Q: The target's only tryptophan sits on a strand at the site addressed by this 90-residue minibinder. The target is a response regulator receiver protein from Geobacteraceae.

Target sequence: MKTILLIDDSRPQLLSAKFTLQHGGHRVETVSDPLLALDRIKEVEPDLIITDINMPGKDGIAIVREVRQLAQFSSTPLLVMSTDSQKHLFEQARVAGASGWLMKPVKQEDLLATVNKLLSRE

Starting binder: MRESARRFLRSLSPSDREVAEKVVRRVMGRGDPRRRLEEVVDAMSEEFLERRAASAREAKRAREEGSQVQLFPGAILARAAERVRRRAEQ

Folding the sequences together gives this model.
């Protein structure tokens, strides 16, 4: 059983991604307030994290940097979700330690396939 | 060190090498990151090293074409580093 943590301040996007990943057989936890994200990550100990980039109070790249400061999450898959207007942040996400970059809108099948690829053991 | 591993390391841009060293430092936690990176890459399979070269070209093309999904090479490197670290701790 794998646990995925979704961080997104948009309720409709959060629910859509949650339902997609739950139908894929994953346990899904959600955080809508980015200021609470790090505490929830420590509490949940997720196997994979997905965060939106542009959120009020704290952006997703800052969350990536904070997570990578914690030894227990040093290799945990971290996906960032972005829009076309945010593609200039691609290099920053890569350098911060993100595992992948998802350009919205992402098809449900592509989201699930990407998550499953990152969760597979190799 | 195997030639494929040496070739892969020589193919890294300075930016890619810096990121790779940060990943290894983050996952392994000690030692010279340059030596640790070499150790991790040398432990990777030939299939993976060949796939990484193709993946770098693919990622560049995907950025130019606006692809919806891009996985960073650091994700695989982090898993390889984790395997090397765990074996050293046994």
């Amino acid at each position: 059983m794998k646990t995925i943590l979704l961080i997104d301040d948009s309720r409709p996007q959060l629910l859509s991604a949650k339902f997609t990943l739950q139908h894929g057989g994953h346990r899904v936890e959600t955080v809508s307030d980015p200021l609470l994200a790090l505490d929830r990550i420590k509490e949940v100990e997720p196997d994979l994290i997905i965060t939106d980039i542009n959120m009020p109070g704290k952006d997703g790249i800052a969350i990536v940097r904070e997570v990578r400061q914690l030894a227990q999450f040093s290799s945990t898959p971290l996906l960032v979700m972005s829009t076309d207007s945010q593609k200039h942040l691609f290099e920053q996400a890569r350098v911060a330690g993100a595992s992948g970059w998802l350009m919205k809108p992402v098809k449900q099948e592509d989201l699930l396939a990407t998550v499953n690829k990152l969760l597979s053991r190799e | 060190m195997r030639e494929s591993a040496r070739r892969f390391l020589r193919s890294l841009s300075p930016s890619d090498r810096e990121v790779a060293e940060k990943v290894v430092r983050r996952v392994m936690g000690r030692g010279d990151p340059r030596r640790r990176l070499e150790e991790v890459v040398d432990a990777m399979s030939e299939e993976f090293l060949e796939r990484r070269a193709a993946s770098a070209r693919e990622a560049k093309r995907a950025r130019e074409e606006g692809s919806q999904v891009q996985l960073f090479p650091g994700a695989i490197l982090a898993r390889a580093a984790e395997r090397v670290r765990r074996r050293a701790e046994q």

What kind of evidence is there for its mutants?

A: Every structure and outcome here is computed from a structural model, so each is plausible but unconfirmed by measurement. Each mutant is built on, and compared with, the incumbent, the best design so far. Residues belong to the binder unless marked as the target's.

Q: Asp16 forms a salt bridge with target Arg94, and Gln68 pairs backbones with target Met103. Any binding penalty from D16A+Q68S?

A: None predicted, and no bonus either, so the start remains the incumbent. Ala16 loses the bridge, while Ser68 keeps the backbone hydrogen bond and rests against target Met103. That bond needs no particular side chain, which may explain the tolerance.

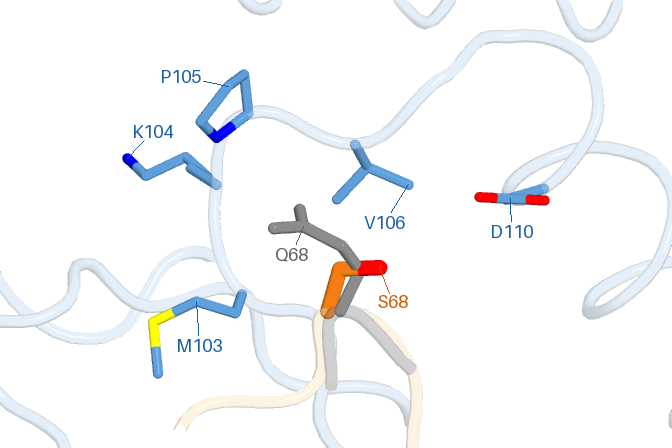
Q68S near target Met103 and Pro105, with the old side chain gray, the new one orange and target residues blue. Dashes in these pictures mark polar contacts in a single prediction; the text follows the consensus of the predictions, so the two can differ.

Q: Val69 touches target Leu102 and Thr114. Phe72 nestles among target Phe90, Arg94 and Ala98 through Trp101. What does V69A+F72I do to the strength of the complex?

A: Weakens it greatly in the prediction, leaving no reliable pose. Both side chains shrink, so lost hydrophobic packing is a likely cause, though their shares can't be separated.

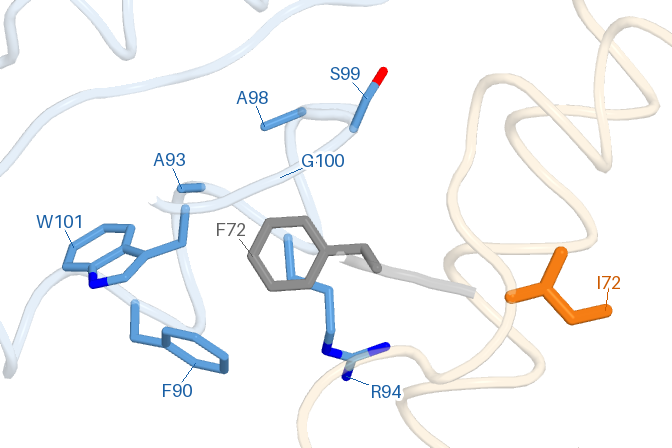
F72I overlaid on the earlier pose, among target Phe90, Arg94 and Trp101.

Q: Leu71 lies against target Lys117 and Leu118, and Gln68 has its backbone bond. What happens to binding if we go with Q68S+L71F?

A: Predicted binding gets weaker, and the pose is uncertain. Q68S seemed harmless earlier, so suspicion falls on Phe71, whose ring may be too bulky here.

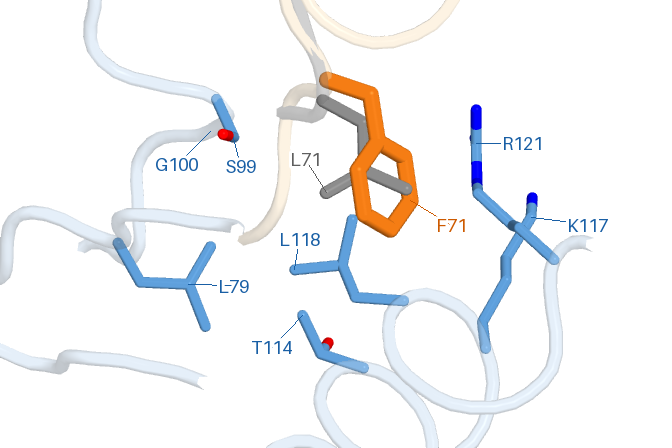
L71F near target Leu79, Lys117 and Leu118.

Q: Glu82 just grazes target Ser75. Any penalty from changing it along with that same leucine, in L71N+E82S?

A: Yes, a large predicted penalty, with no dependable pose. Asparagine is near leucine in size but polar, probably a poor match for the hydrophobic surface at target Leu118.

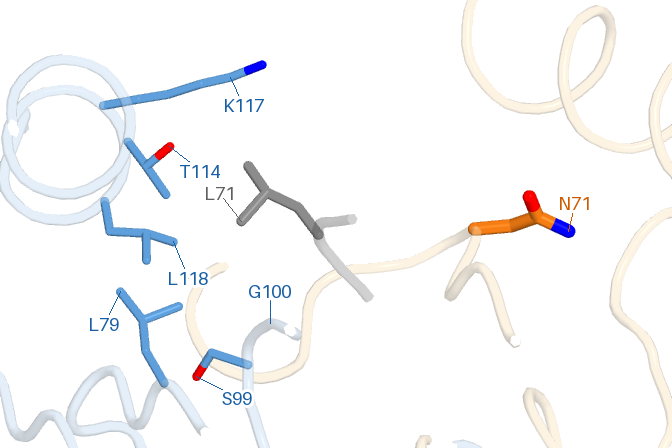
L71N overlaid on the earlier pose, near target Leu79, Lys117 and Leu118.

Q: Arg26 leans on target Arg68, despite their like charges, and hydrogen-bonds to the backbone of target Ser74. Gln68 pairs with target Met103. What does R26Y+Q68W do to the complex?

A: Weakens it, according to the model, which can't place the binder confidently. Tyrosine may miss arginine's hydrogen bond, or tryptophan may crowd the paired backbones.

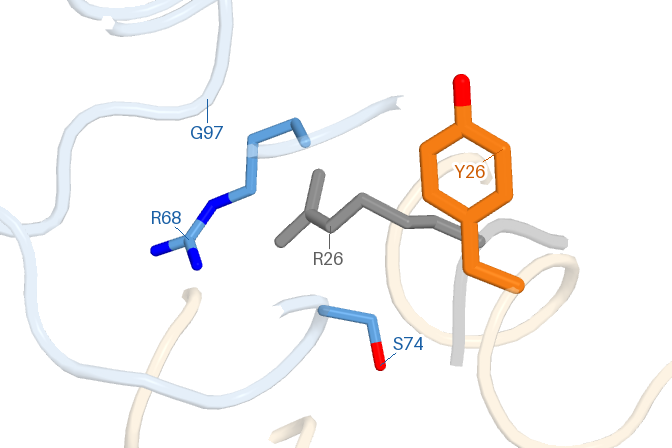
R26Y beside target Arg68, Ser74 and Gly97.

Q: Phe48 has no consistent contact with the target. What happens to binding with F48E?

A: It is predicted to improve greatly, and this mutant becomes the incumbent. Glu48 sits near target Glu122, a like charge, so its own contacts don't explain the gain. Elsewhere, Glu58 gains a salt bridge to target Lys117 and Gln68 engages target Met103 more fully, suggesting the binder settles differently.

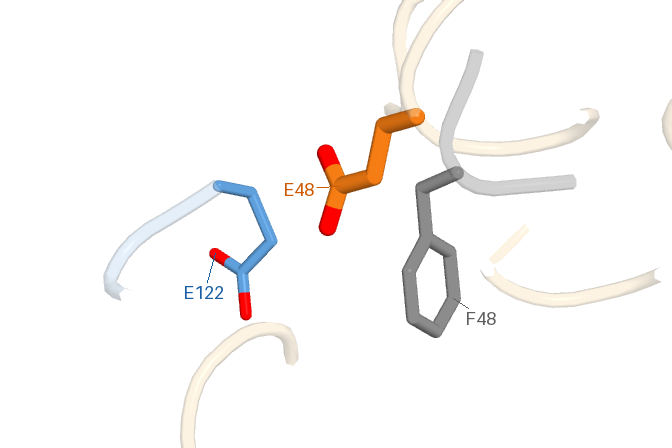
F48E near target Glu122, with the old binder overlaid on the new pose.

Q: Arg63 now has no steady partner. Gln70 rests on target Phe90 and pairs backbones with target Trp101. Any penalty from R63F+Q70F?

A: Yes, a predicted penalty. Both rings reach target Phe90, with Phe63 also touching target Lys87 and Phe70 target Trp101, but Glu58 loses its salt bridge. Accommodating the rings may disturb contacts farther away.

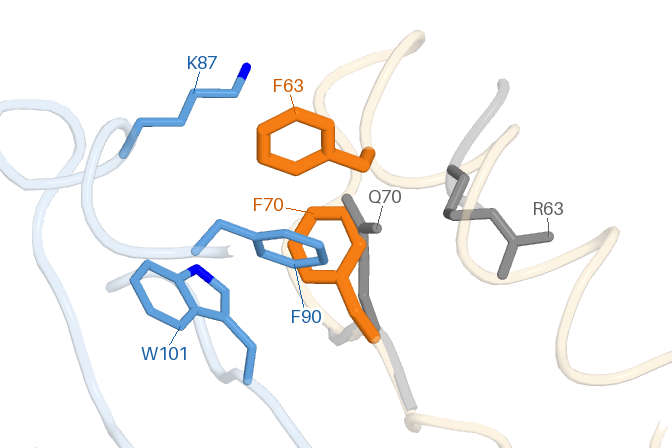
R63F+Q70F around target Lys87, Phe90 and Trp101.

Q: Leu71 still meets target Lys117 and Leu118, while Glu82 has no lasting contact. What does L71V+E82Q do to the strength of the complex?

A: Weakens it, as modelled. Gln82 hydrogen-bonds to target Ser75, but Val71 only brushes its surroundings, and Phe72 loses touch with target Trp101. Valine is probably too short to fill leucine's place.

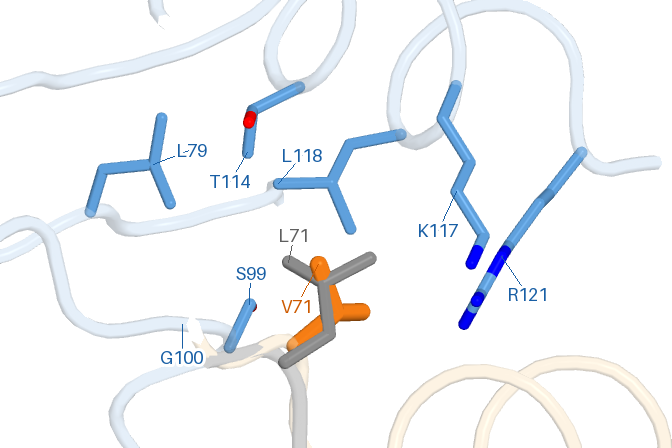
L71V near target Thr114, Lys117 and Leu118.

Q: Val19 now touches target Arg94, and Ser55 skims target Lys117. What happens if we go with V19D+S55L?

A: Predicted binding improves, and both substitutions join Glu48 in the incumbent. Asp19 forms a salt bridge with target Arg94, and Leu55 lies against target Lys117, which Leu71 releases. Either could help: a basic residue offers both a charged tip to pair with and a hydrocarbon stem to cover.

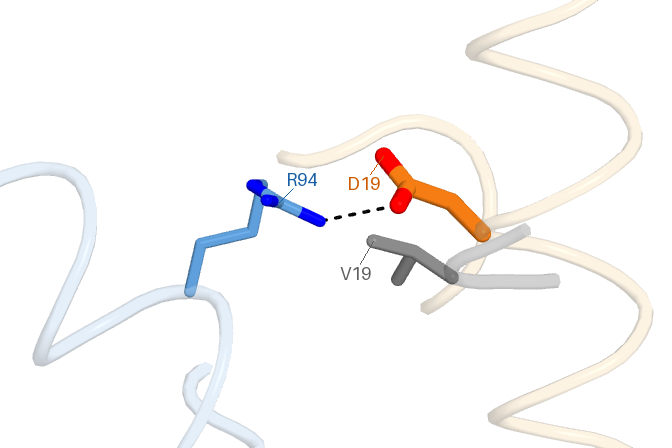
V19D beside target Arg94.

Q: Phe72 sits among target Phe90, Arg94 and Ala98 through Gly100, while Arg83 hardly reaches target Glu122. Any penalty from F72N+R83P?

A: Yes, a heavy one in the prediction. Asn72 keeps the backbone bond and contact with target Ser99 but loses the ring's other packing, and Pro83 has no steady contact. Backbone pairing alone seems insufficient, though proline may also distort its helix.

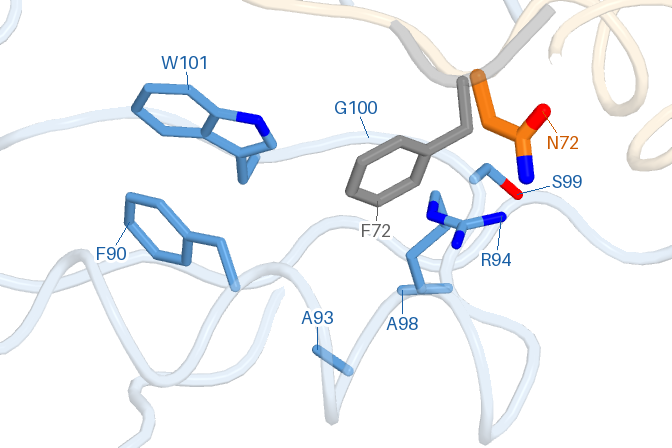
F72N among target Phe90, Arg94 and Ser99.

Q: Val27 touches target Ser74 and Ser75. What does V27L do to the complex?

A: It is expected to weaken it. Leu27 keeps target Ser74 but loses target Ser75. With only one substitution involved, the likely lesson is that compact valine fits this loop better than the longer leucine.

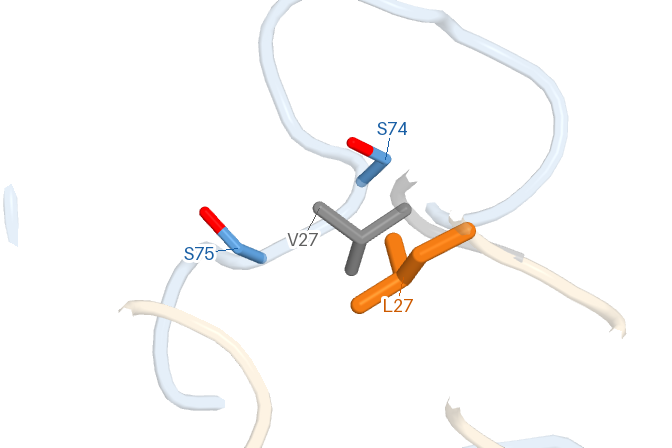
V27L beside target Ser74 and Ser75.

Q: Gln70 still rests on target Phe90, and Glu82 now both presses against and hydrogen-bonds to target Ser75. What happens with Q70L+E82T?

A: Computed binding gets weaker. Leu70 adds contact with target Trp101, while Thr82 keeps the hydrogen bond but loses the packing. Threonine may be too short, or position 70 may prefer a polar tip.

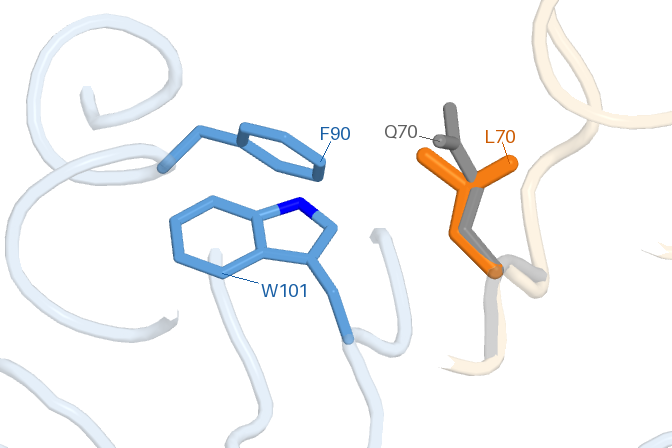
Q70L beside target Phe90 and Trp101.

Q: Arg52 hydrogen-bonds to the backbone of target Arg121, close to its like charge. Any penalty from changing it together with Gln70, in R52Q+Q70S?

A: Yes, a large one is predicted. Gln52 has no stable contact, whereas Ser70 retains target Phe90 and the backbone bond. Losing the arginine's hydrogen bond may matter, as may serine's smaller surface.

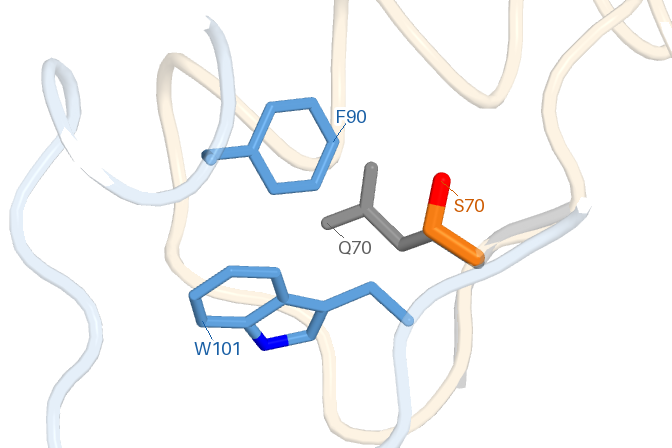
Q70S beside target Phe90 and Trp101.

Q: Ala78 touches target Ser75, and Gln70 is as before. What does Q70R+A78L do to the strength of the complex?

A: Strengthens it in the model, and both substitutions enter the incumbent. Arg70 spans target Phe90 and Trp101, and Leu78 covers target Ser75 and Pro77. Arginine often lies favorably against aromatic rings, and leucine offers more hydrophobic surface than alanine, so both may contribute.

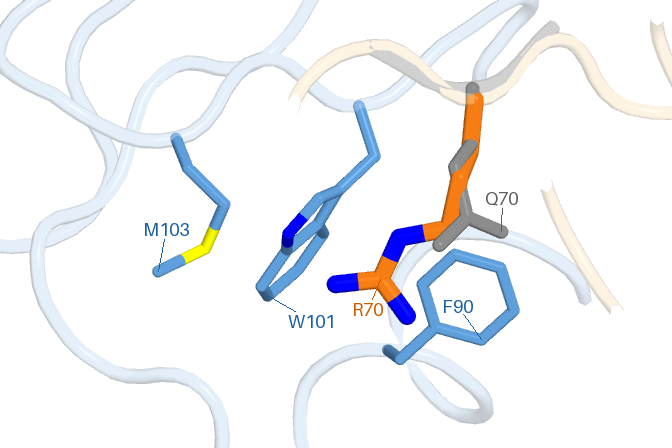
Q70R near target Phe90, Trp101 and Met103.

Q: Lys22 sits near the like charge of target Arg94, and Arg70 spans those two aromatics. What happens if we go with K22R+R70Q?

A: Predicted binding gets weaker. Arg22 keeps the unfavorable charge pairing, Gln70 loses the packing against target Trp101, and Leu55 comes off target Lys117. This supports arginine at 70, although K22R could share the cost.

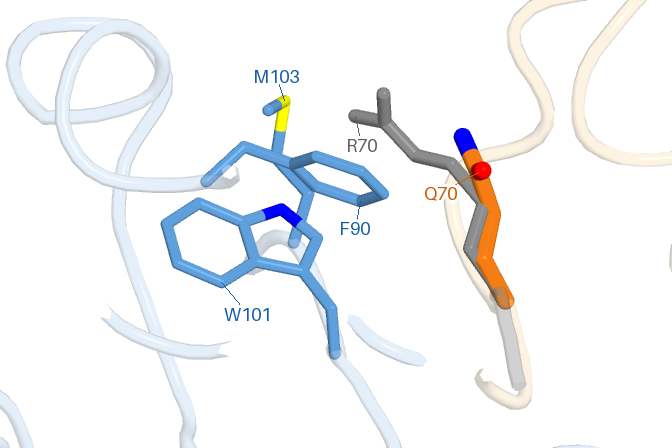
R70Q near target Phe90, Trp101 and Met103.

Q: Arg26 still contacts target Arg68 and the backbone of target Ser74, and Glu58 bridges to target Lys117. Any penalty from R26K+E58R?

A: Yes, a severe predicted penalty, with no trustworthy pose. Arg58 would put a positive charge where a negative one complemented the target, and lysine may not reproduce the hydrogen bond of Arg26.

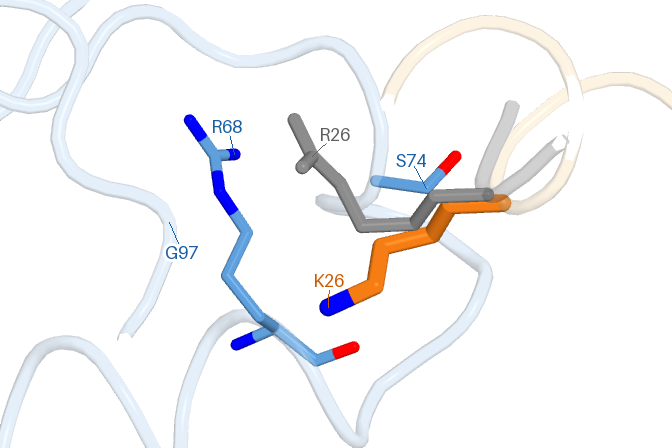
R26K overlaid on the earlier pose, near target Arg68, Ser74 and Gly97.

Q: Arg52 now only brushes target Lys117, Ser120 and Glu122, while Glu82 holds target Ser75. What does R52L+E82Q do to the complex?

A: Weakens it sharply in the prediction, and the binder's placement is uncertain. Those modest contacts don't readily explain so large a drop, though both mutants that replace Arg52 fare very poorly.

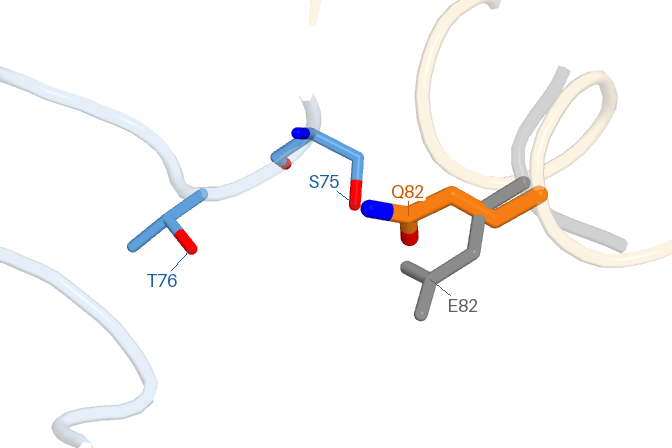
E82Q overlaid on the earlier pose, beside target Ser75 and Thr76.

Q: Glu48 rests against target Glu122. What happens to binding with E48N?

A: It is predicted to get weaker. Asn48 keeps that contact and even adds a hydrogen bond to the backbone of target Glu122, so the contacts don't account for the loss. Glutamate may instead help the binder's own helix, since it generally suits helices better than asparagine.

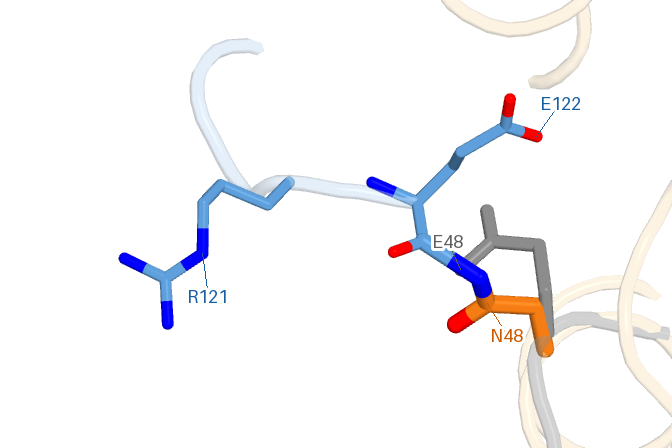
E48N beside target Arg121 and Glu122.

Q: Which design comes out on top?

A: The incumbent carrying V19D+F48E+S55L+Q70R+A78L, which is predicted to bind far better than the start, with a confidently modelled interface.

Its sequence: MRESARRFLRSLSPSDREDAEKVVRRVMGRGDPRRRLEEVVDAMSEEELERRAALAREAKRAREEGSQVRLFPGAILLRAAERVRRRAEQ

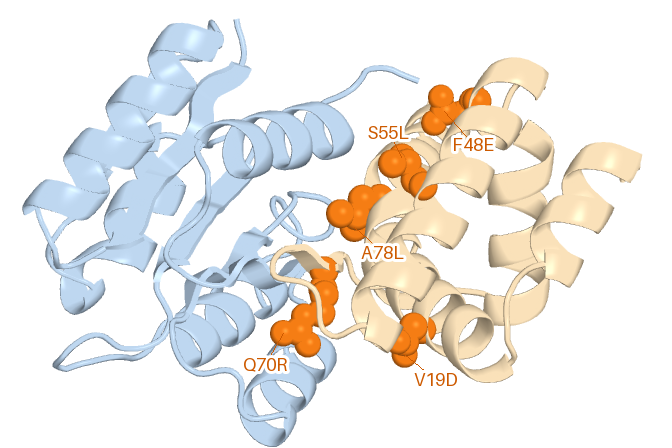
The final complex, with the target pale blue, the binder pale orange and side chains that differ from the start as orange spheres.

Q: So what does this target want from a binder?

A: The predictions favor a short strand and its flanks, with positions 68, 70 and 72 pairing backbones with target Met103, Trp101 and Ser99. Along it, they favor Val69 against target Leu102 and Thr114, Arg70 across target Phe90 and Trp101, Leu71 against target Leu118, and an aromatic ring at 72 between target Phe90 and Arg94.

Around that core, they favor acids at 19 and 58 facing target Arg94 and Lys117, with Leu55 also covering that lysine. The target loop from Ser74 to Pro77 takes Arg26, compact Val27, Leu78 and Glu82. Glutamate is preferred at 48, and probably arginine at 52, for reasons the contacts leave open.

They disfavor removing the ring at 72, making 71 smaller, larger or polar, lengthening 27, placing a purely hydrophobic side chain at 70, and reversing the charge at 58. Only positions 27 and 48 are varied alone, so the other preferences are inferences from paired substitutions and modelled contacts.